User: The target is a MalT-like TPR region domain-containing protein from Nitrospirota.

Target sequence: MLSWAKARFTDDATAAIQKGAAVVLESAGQAEDSIRLYIAAGDWDNAIRLICTQAPFLMTQGREGTISTWLSLLPPVLIDKTPWLLYWEGVLNLLINKKKSESCFEKALLCSLSRLRSLVGREAILLQEAISP

Starting minibinder: HEDEERKEQKKEVAEEVFLFIKAYFERKGVDTKPFERLFEEFIRNLENGNYEEAEKVHEKIVEKVKEVIEKKKQ

A model of the two together, with the target as the first chain:
């Protein structure tokens, strides 16, 4: 109980240090260590971006387990909203569970179409005009 | 202008989605040209502010994607 409460109340400073270290590690070419720190910091956008950048490379090395571990550390709701993460989850399941793999690919496509649909709308333009004084 | 920046952002999202769907079709060995023509029509309608027509074209794209999914389940 006490350890999680402590982490909860000091997470902002720790997250800032972790993010700063992640940025440095990324620029130094240490992508895997950088991904771990982005995840620990809760910087999901940077974690997702870098995972997706690294995944093709790791696949050519036969290192699917590393990608699987990273996906397991992400909030599932973010995976379900990110077509490229759903794509990689589908790829990781090709040899393990073909039905799950196909479901992941289908979800990725439907998610992509939903993103595309969100670009259609008078409301987005009207909201911009309403915000402009 | 801010409106121009938002149009550019919409184009970037659309291009990302286009490349993703096209890569999926190519991986499945499906001719991408019908999808590409629909996508270009979608973009033209967005750029011209024809949102009702853009929505209709989006529905055609969804149906094409679902057809590809169903064909390749065999």
């Amino acid at each position: 109980m006490l350890s999680w409460a402590k982490a909860r109340f000091t997470d902002d400073a720790t997250a800032a240090i972790q993010k700063g270290a992640a940025v440095v590690l990324e620029s130094a070419g240490q992508a895997e260590d950088s991904i771990r720190l982005y995840i620990a910091a809760g910087d999901w956008d940077n974690a997702i971006r870098l995972i997706c950048t690294q995944a093709p490379f790791l696949m050519t090395q036969g290192r699917e387990g590393t990608i699987s571990t990273w996906l397991s550390l992400l909030p599932p709701v973010l995976i379900d909203k990110t077509p490229w993460l759903l794509y990689w989850e589908g790829v990781l399941n090709l040899l393990i569970n073909k039905k799950k793999s196909e479901s992941c690919f289908e979800k990725a496509l439907l998610c992509s179409l939903s993103r595309l649909r969100s670009l259609v709308g008078r409301e987005a333009i009207l909201l911009q005009e309403a915000i402009s004084p | 202008h801010e409106d121009e920046e938002r149009k550019e952002q919409k184009k970037e999202v659309a291009e990302e989605v286009f490349l993703f769907i096209k890569a999926y079709f190519e991986r499945k060995g499906v001719d991408t040209k019908p999808f590409e023509r629909l996508f270009e029509e979608f973009i033209r309608n967005l750029e011209n502010g024809n949102y009702e027509e853009a929505e209709k074209v989006h529905e055609k794209i969804v149906e094409k994607v679902k057809e590809v999914i169903e064909k390749k389940k065999q």

Reply: All structures and binding effects here are computed, and none has been measured.

User: What does V17A do? Binder V17 rests against target S112 and L116.

Reply: It is predicted to be neutral, so the starting design remains the reference. Alanine still reaches target L116, suggesting that the extra bulk of valine contributes little.

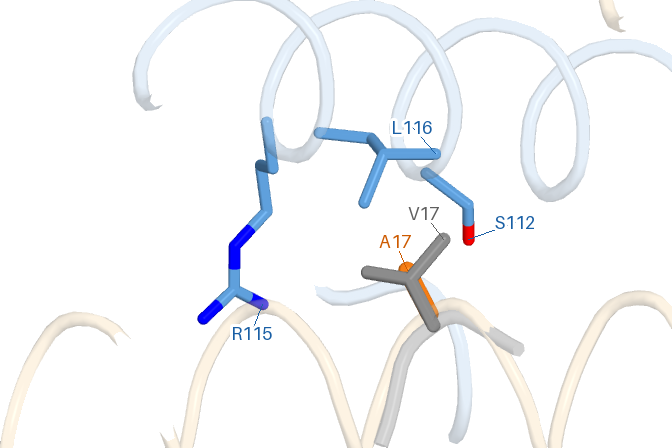
V17A near target S112, R115 and L116, with the old side chain gray, the new one orange and target residues blue. Dashes in these pictures mark polar contacts in a single prediction; the text counts only contacts that most of the models share.

User: And K10I+A14I? K10 lies against target L119, while A14 grazes L116 and L119.

Reply: Computed binding holds level, and the reference stays. I10 meets target L119 and V120, and I14 meets L116. The binder shifts and loses nonpolar contacts elsewhere, which may cancel the gains.

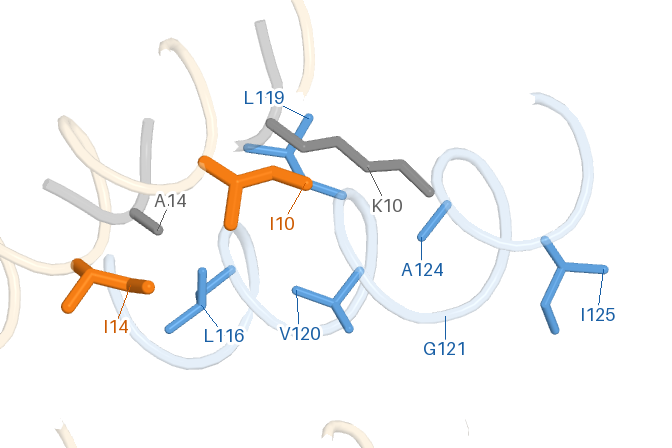
K10I+A14I with target L116, L119 and V120.

User: What about R6K+E16A+V17Y? R6 has no steady partner, E16 forms a salt bridge with target R115, and V17 touches S112 and L116.

Reply: Predicted affinity is about the same, so none is kept. Y17 spreads across target P83, S112, R115 and L116, perhaps offsetting the lost salt bridge. K6 and A16 only brush the target.

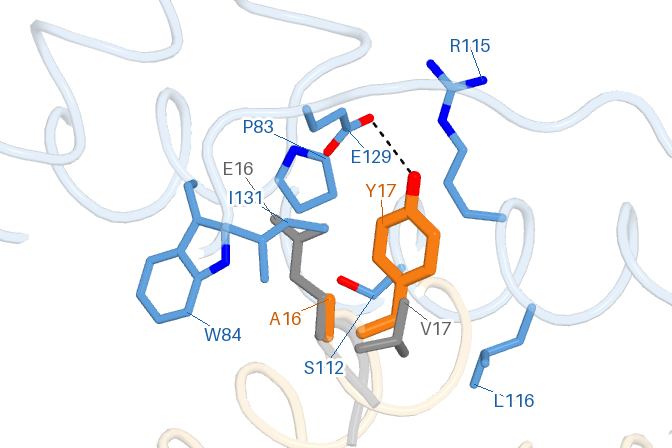
V17Y and E16A with target P83, W84, S112, R115 and L116.

User: Next is V13W+Y24I+V62M. V13 contacts target L119, Y24 covers F105 and L109, and V62 meets L113.

Reply: This variant is far less likely to bind, by the model, and is dropped. It yields no reliable placement on the target, so contacts cannot explain the result or single out a mutation.

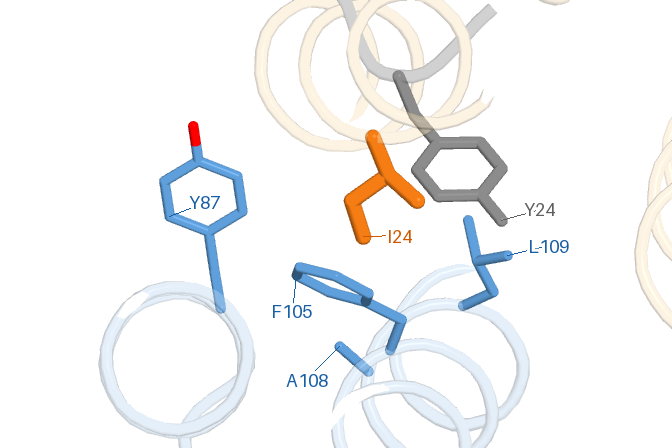
Y24I with target Y87, F105, A108 and L109.

User: Does K10E matter, reversing the charge beside target L119?

Reply: It is predicted to be neutral and is not retained. E10 still leans on target L119, though near the like-charged E123. The contact with L119 probably relies on the side chain's carbon stem.

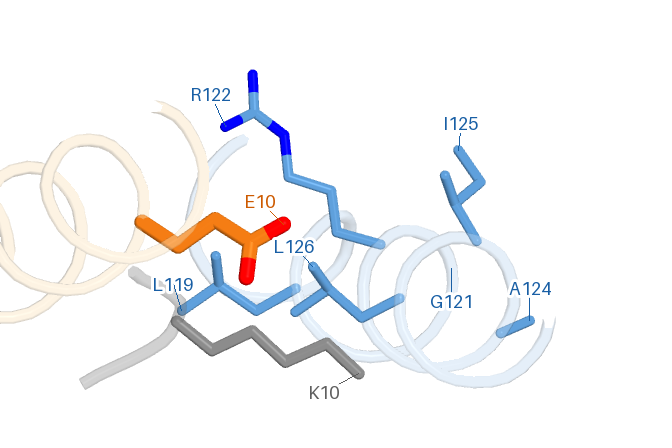
K10E with target L119, R122 and A124.

User: How does E2D+K10I fare? E2 has no stable contact, and K10 sits on target L119.

Reply: Predicted affinity increases, and this becomes the reference. D2 has no steady partner, and I10 keeps target L119. The binder shifts, bringing its Q9 onto L119 and its V13 onto L116. Isoleucine plausibly suits this leucine-rich patch, but K10I was neutral alongside A14I, so neither mutation can take sole credit.

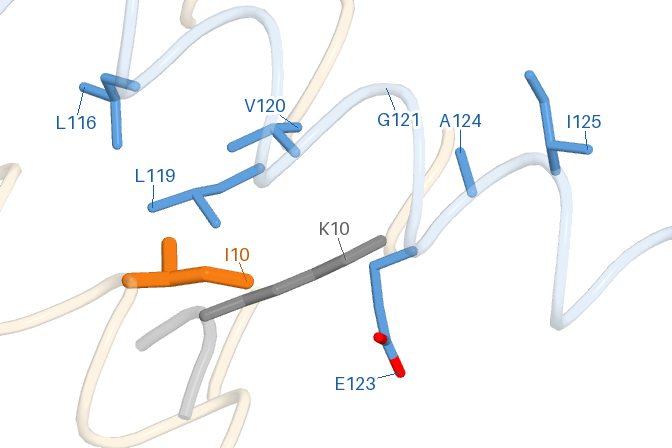
K10I with target L116, L119, V120 and E123.

User: From there, what about I10Y+A23Y+K28H? I10 touches target L119, A23 touches Y87 and F105, and K28 pairs with E102.

Reply: Computed binding goes down, so the reference stands. Y10 trades target L119 for E123, Y23 contacts W84 and Y87, and H28 makes a hydrogen bond to E102 in place of the salt bridge. Losing either the leucine contact or the charge pair could be responsible.

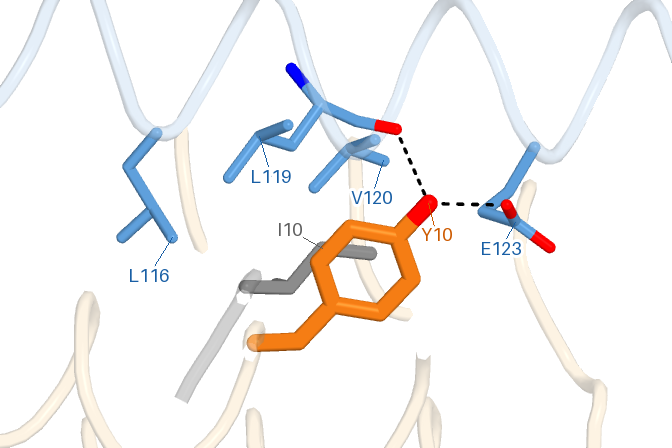
I10Y with target L116, L119, V120 and E123.

User: And A14G+Y51H? A14 rests on target L116, and Y51 on E123.

Reply: The pair is predicted to destabilize the complex greatly and is discarded. G14 hardly reaches target L116, while H51 keeps E123. Glycine may weaken the binder's first helix as well as thin the packing, though its effect is not isolated.

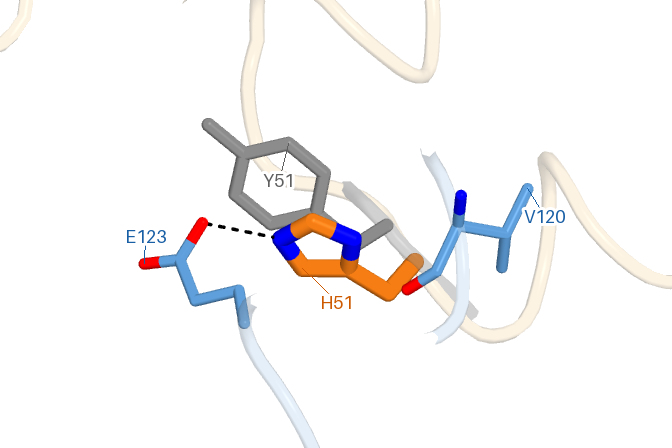
Y51H with target V120 and E123, the old binder overlaid on the new pose.

User: What happens with V17Y+F42R+A54I? V17 contacts target S112, L113 and L116, F42 covers L116 and V120, and A54 skims V120.

Reply: Predicted affinity decreases sharply, and the reference is unchanged. The binder moves: Y17 meets target P83, S112, R115 and L119, R42 pairs with E123, and I54 touches V120 and E123. V17Y was tolerated in an earlier combination, so losing F42's nonpolar cover is a plausible cause.

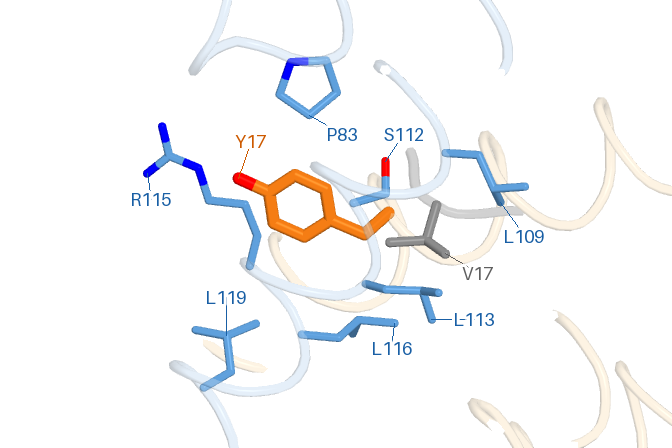
V17Y with target P83, S112, R115 and L119.

User: Consider F20D+Y24H+Y51H. F20 nestles among target P83, W84, Y87, A108, L109 and S112. Y24 touches E102, F105 and E106, and Y51 touches E123.

Reply: These are predicted to be strongly deleterious together and are left behind. D20 only grazes target L109, H24 contacts F105 and L109, and H51 keeps E123. A short, charged aspartate probably cannot replace a ring in that largely nonpolar pocket.

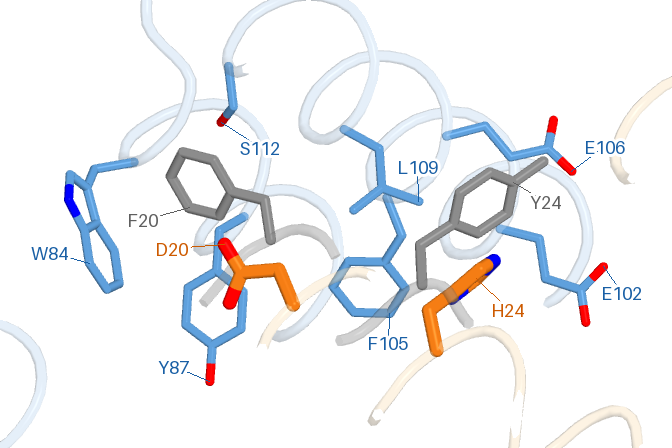
F20D and Y24H with target W84, Y87, F105 and L109.

User: What of I10W+E52V? I10 sits on target L119, and E52 brushes Q128.

Reply: Computed binding falls steeply, so neither is kept. W10 touches target L119 and E123, while V52 has no lasting contact. Binder Q9 and V13 lose contacts, hinting that a large ring at position 10 disturbs its neighbors, as tyrosine may have.

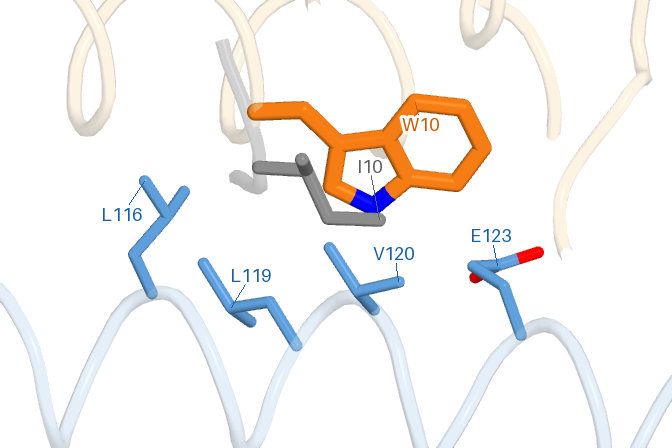
I10W with target L116, L119, V120 and E123.

User: How about R27L? R27 lies against target L94 and F105.

Reply: It is predicted to stabilize the complex and becomes the reference. L27 keeps both partners and adds target K98, S101 and E102, while binder L19 gains Y87 and Y24 regains L109. Leucine likely fits this nonpolar spot better, and it removes a positive charge near target K98.

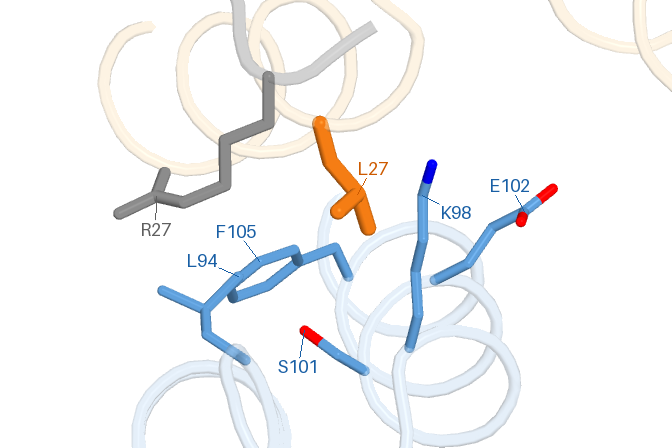
R27L with target L94, K98, S101, E102 and F105.

User: And I69E, where the isoleucine touches target E106 and L110?

Reply: Predicted affinity barely moves, and I69 stays. E69 gives up that packing and sits near the like-charged target E106, while binder K28 loses its salt bridge. These contacts appear dispensable here.

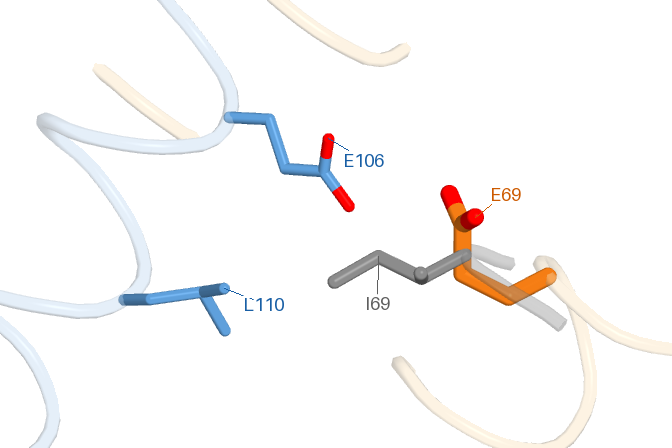
I69E with target E106 and L110.

User: What does A23Y+Y24G+I69Y do? A23 touches target F105, Y24 spans E102, F105, E106 and L109, and I69 meets E106 and L110.

Reply: The variant is much less likely to bind, by the model, and is set aside. Y23 contacts target Y87 and F105, and Y69 contacts E106 and L109, but G24 scarcely reaches F105. Losing the Y24 ring and putting glycine in a helix are plausible costs, though the mutations are not separated.

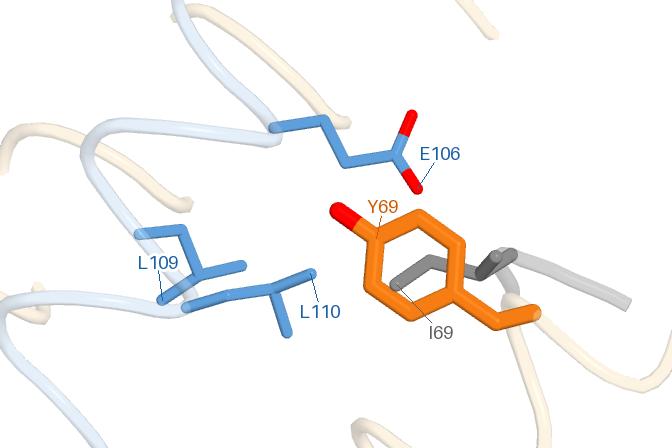
I69Y with target E106, L109 and L110.

User: What about E16L? E16 packs against target W84 and hydrogen-bonds to W84 and S112.

Reply: It is predicted to be deleterious, so E16 remains. L16 touches target W84 but cannot make those hydrogen bonds, and binder F20 loses W84 too. The bonds seem useful in this pose. E16A was tolerated in a combination on the starting design, where E16 had a different partner.

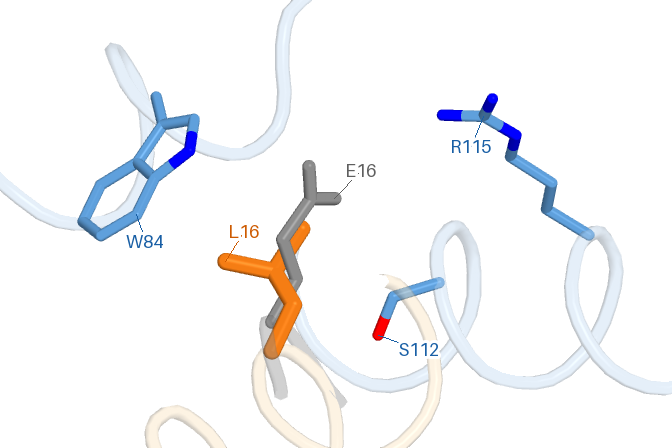
E16L with target W84, S112 and R115.

User: And F20L? F20 contacts target P83, W84, Y87, A108, L109 and S112.

Reply: Computed binding drops heavily, and F20 is retained. L20 holds target Y87, A108 and L109 but loses P83, W84 and S112. Being nonpolar is apparently insufficient, as this pocket seems to need the ring's breadth.

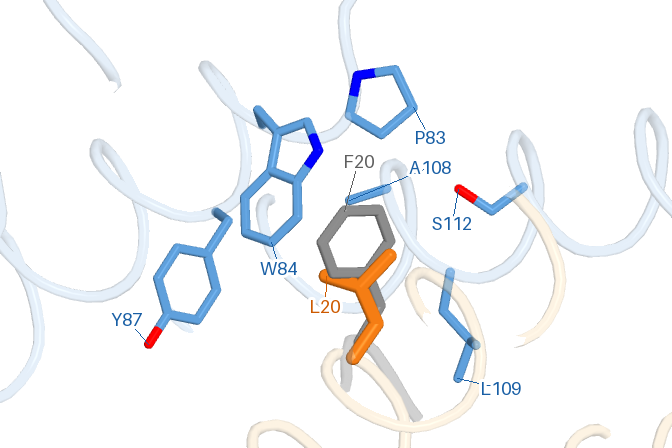
F20L with target P83, W84, Y87, A108, L109 and S112.

User: How does D3M+E16D+V17T do? D3 has no steady partner, E16 hydrogen-bonds to target W84 and S112, and V17 touches S112, L113 and L116.

Reply: The combination is predicted to be beneficial and becomes the reference. D16 keeps the hydrogen bond to target W84, while T17 takes over the one to S112 and packs against S112 and L113. M3 has no stable contact. Sharing the bonds between two short side chains may help, but no mutation is isolated.

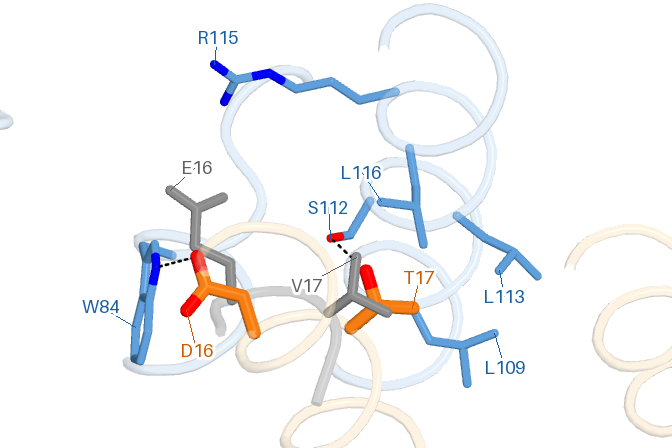
V17T and E16D with target W84, S112, L113 and R115.

User: Which design is best overall, and what does this target want?

Reply: The best carries E2D+D3M+K10I+E16D+V17T+R27L and is predicted to bind far better than the start.

Final sequence: HDMEERKEQIKEVAEDTFLFIKAYFELKGVDTKPFERLFEEFIRNLENGNYEEAEKVHEKIVEKVKEVIEKKKQ

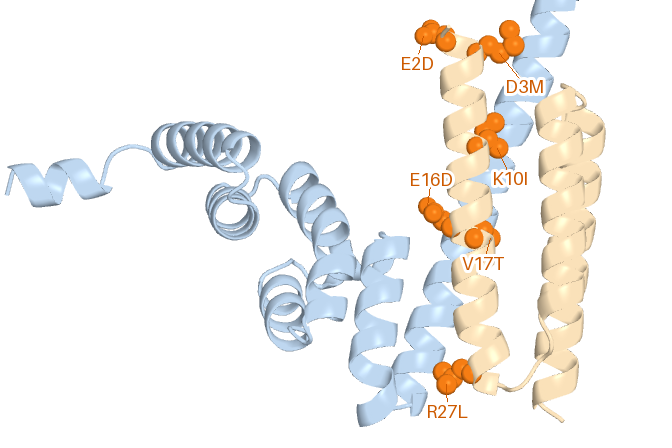
The final complex, with the target pale blue, the binder pale orange and side chains that differ from the start as orange spheres.

The predictions favor a binder whose first helix lays nonpolar side chains along the target. Single mutations give the clearest support to phenylalanine at 20, in the pocket around target W84, Y87 and L109, to leucine at 27, against L94 and F105, and to a hydrogen-bond acceptor at 16, beside W84.

Combined mutations give weaker support to isoleucine at 10 on target L119, threonine at 17 by S112, Y24 over F105, F42 over L116 and V120, and Y51 by E123. Binder positions 17 and 69 tolerate some change.

The predictions argue against shrinking F20 or making position 16 leucine. Less certainly, they disfavor large rings at 10, glycine at 14 or 24, and a charge at 42.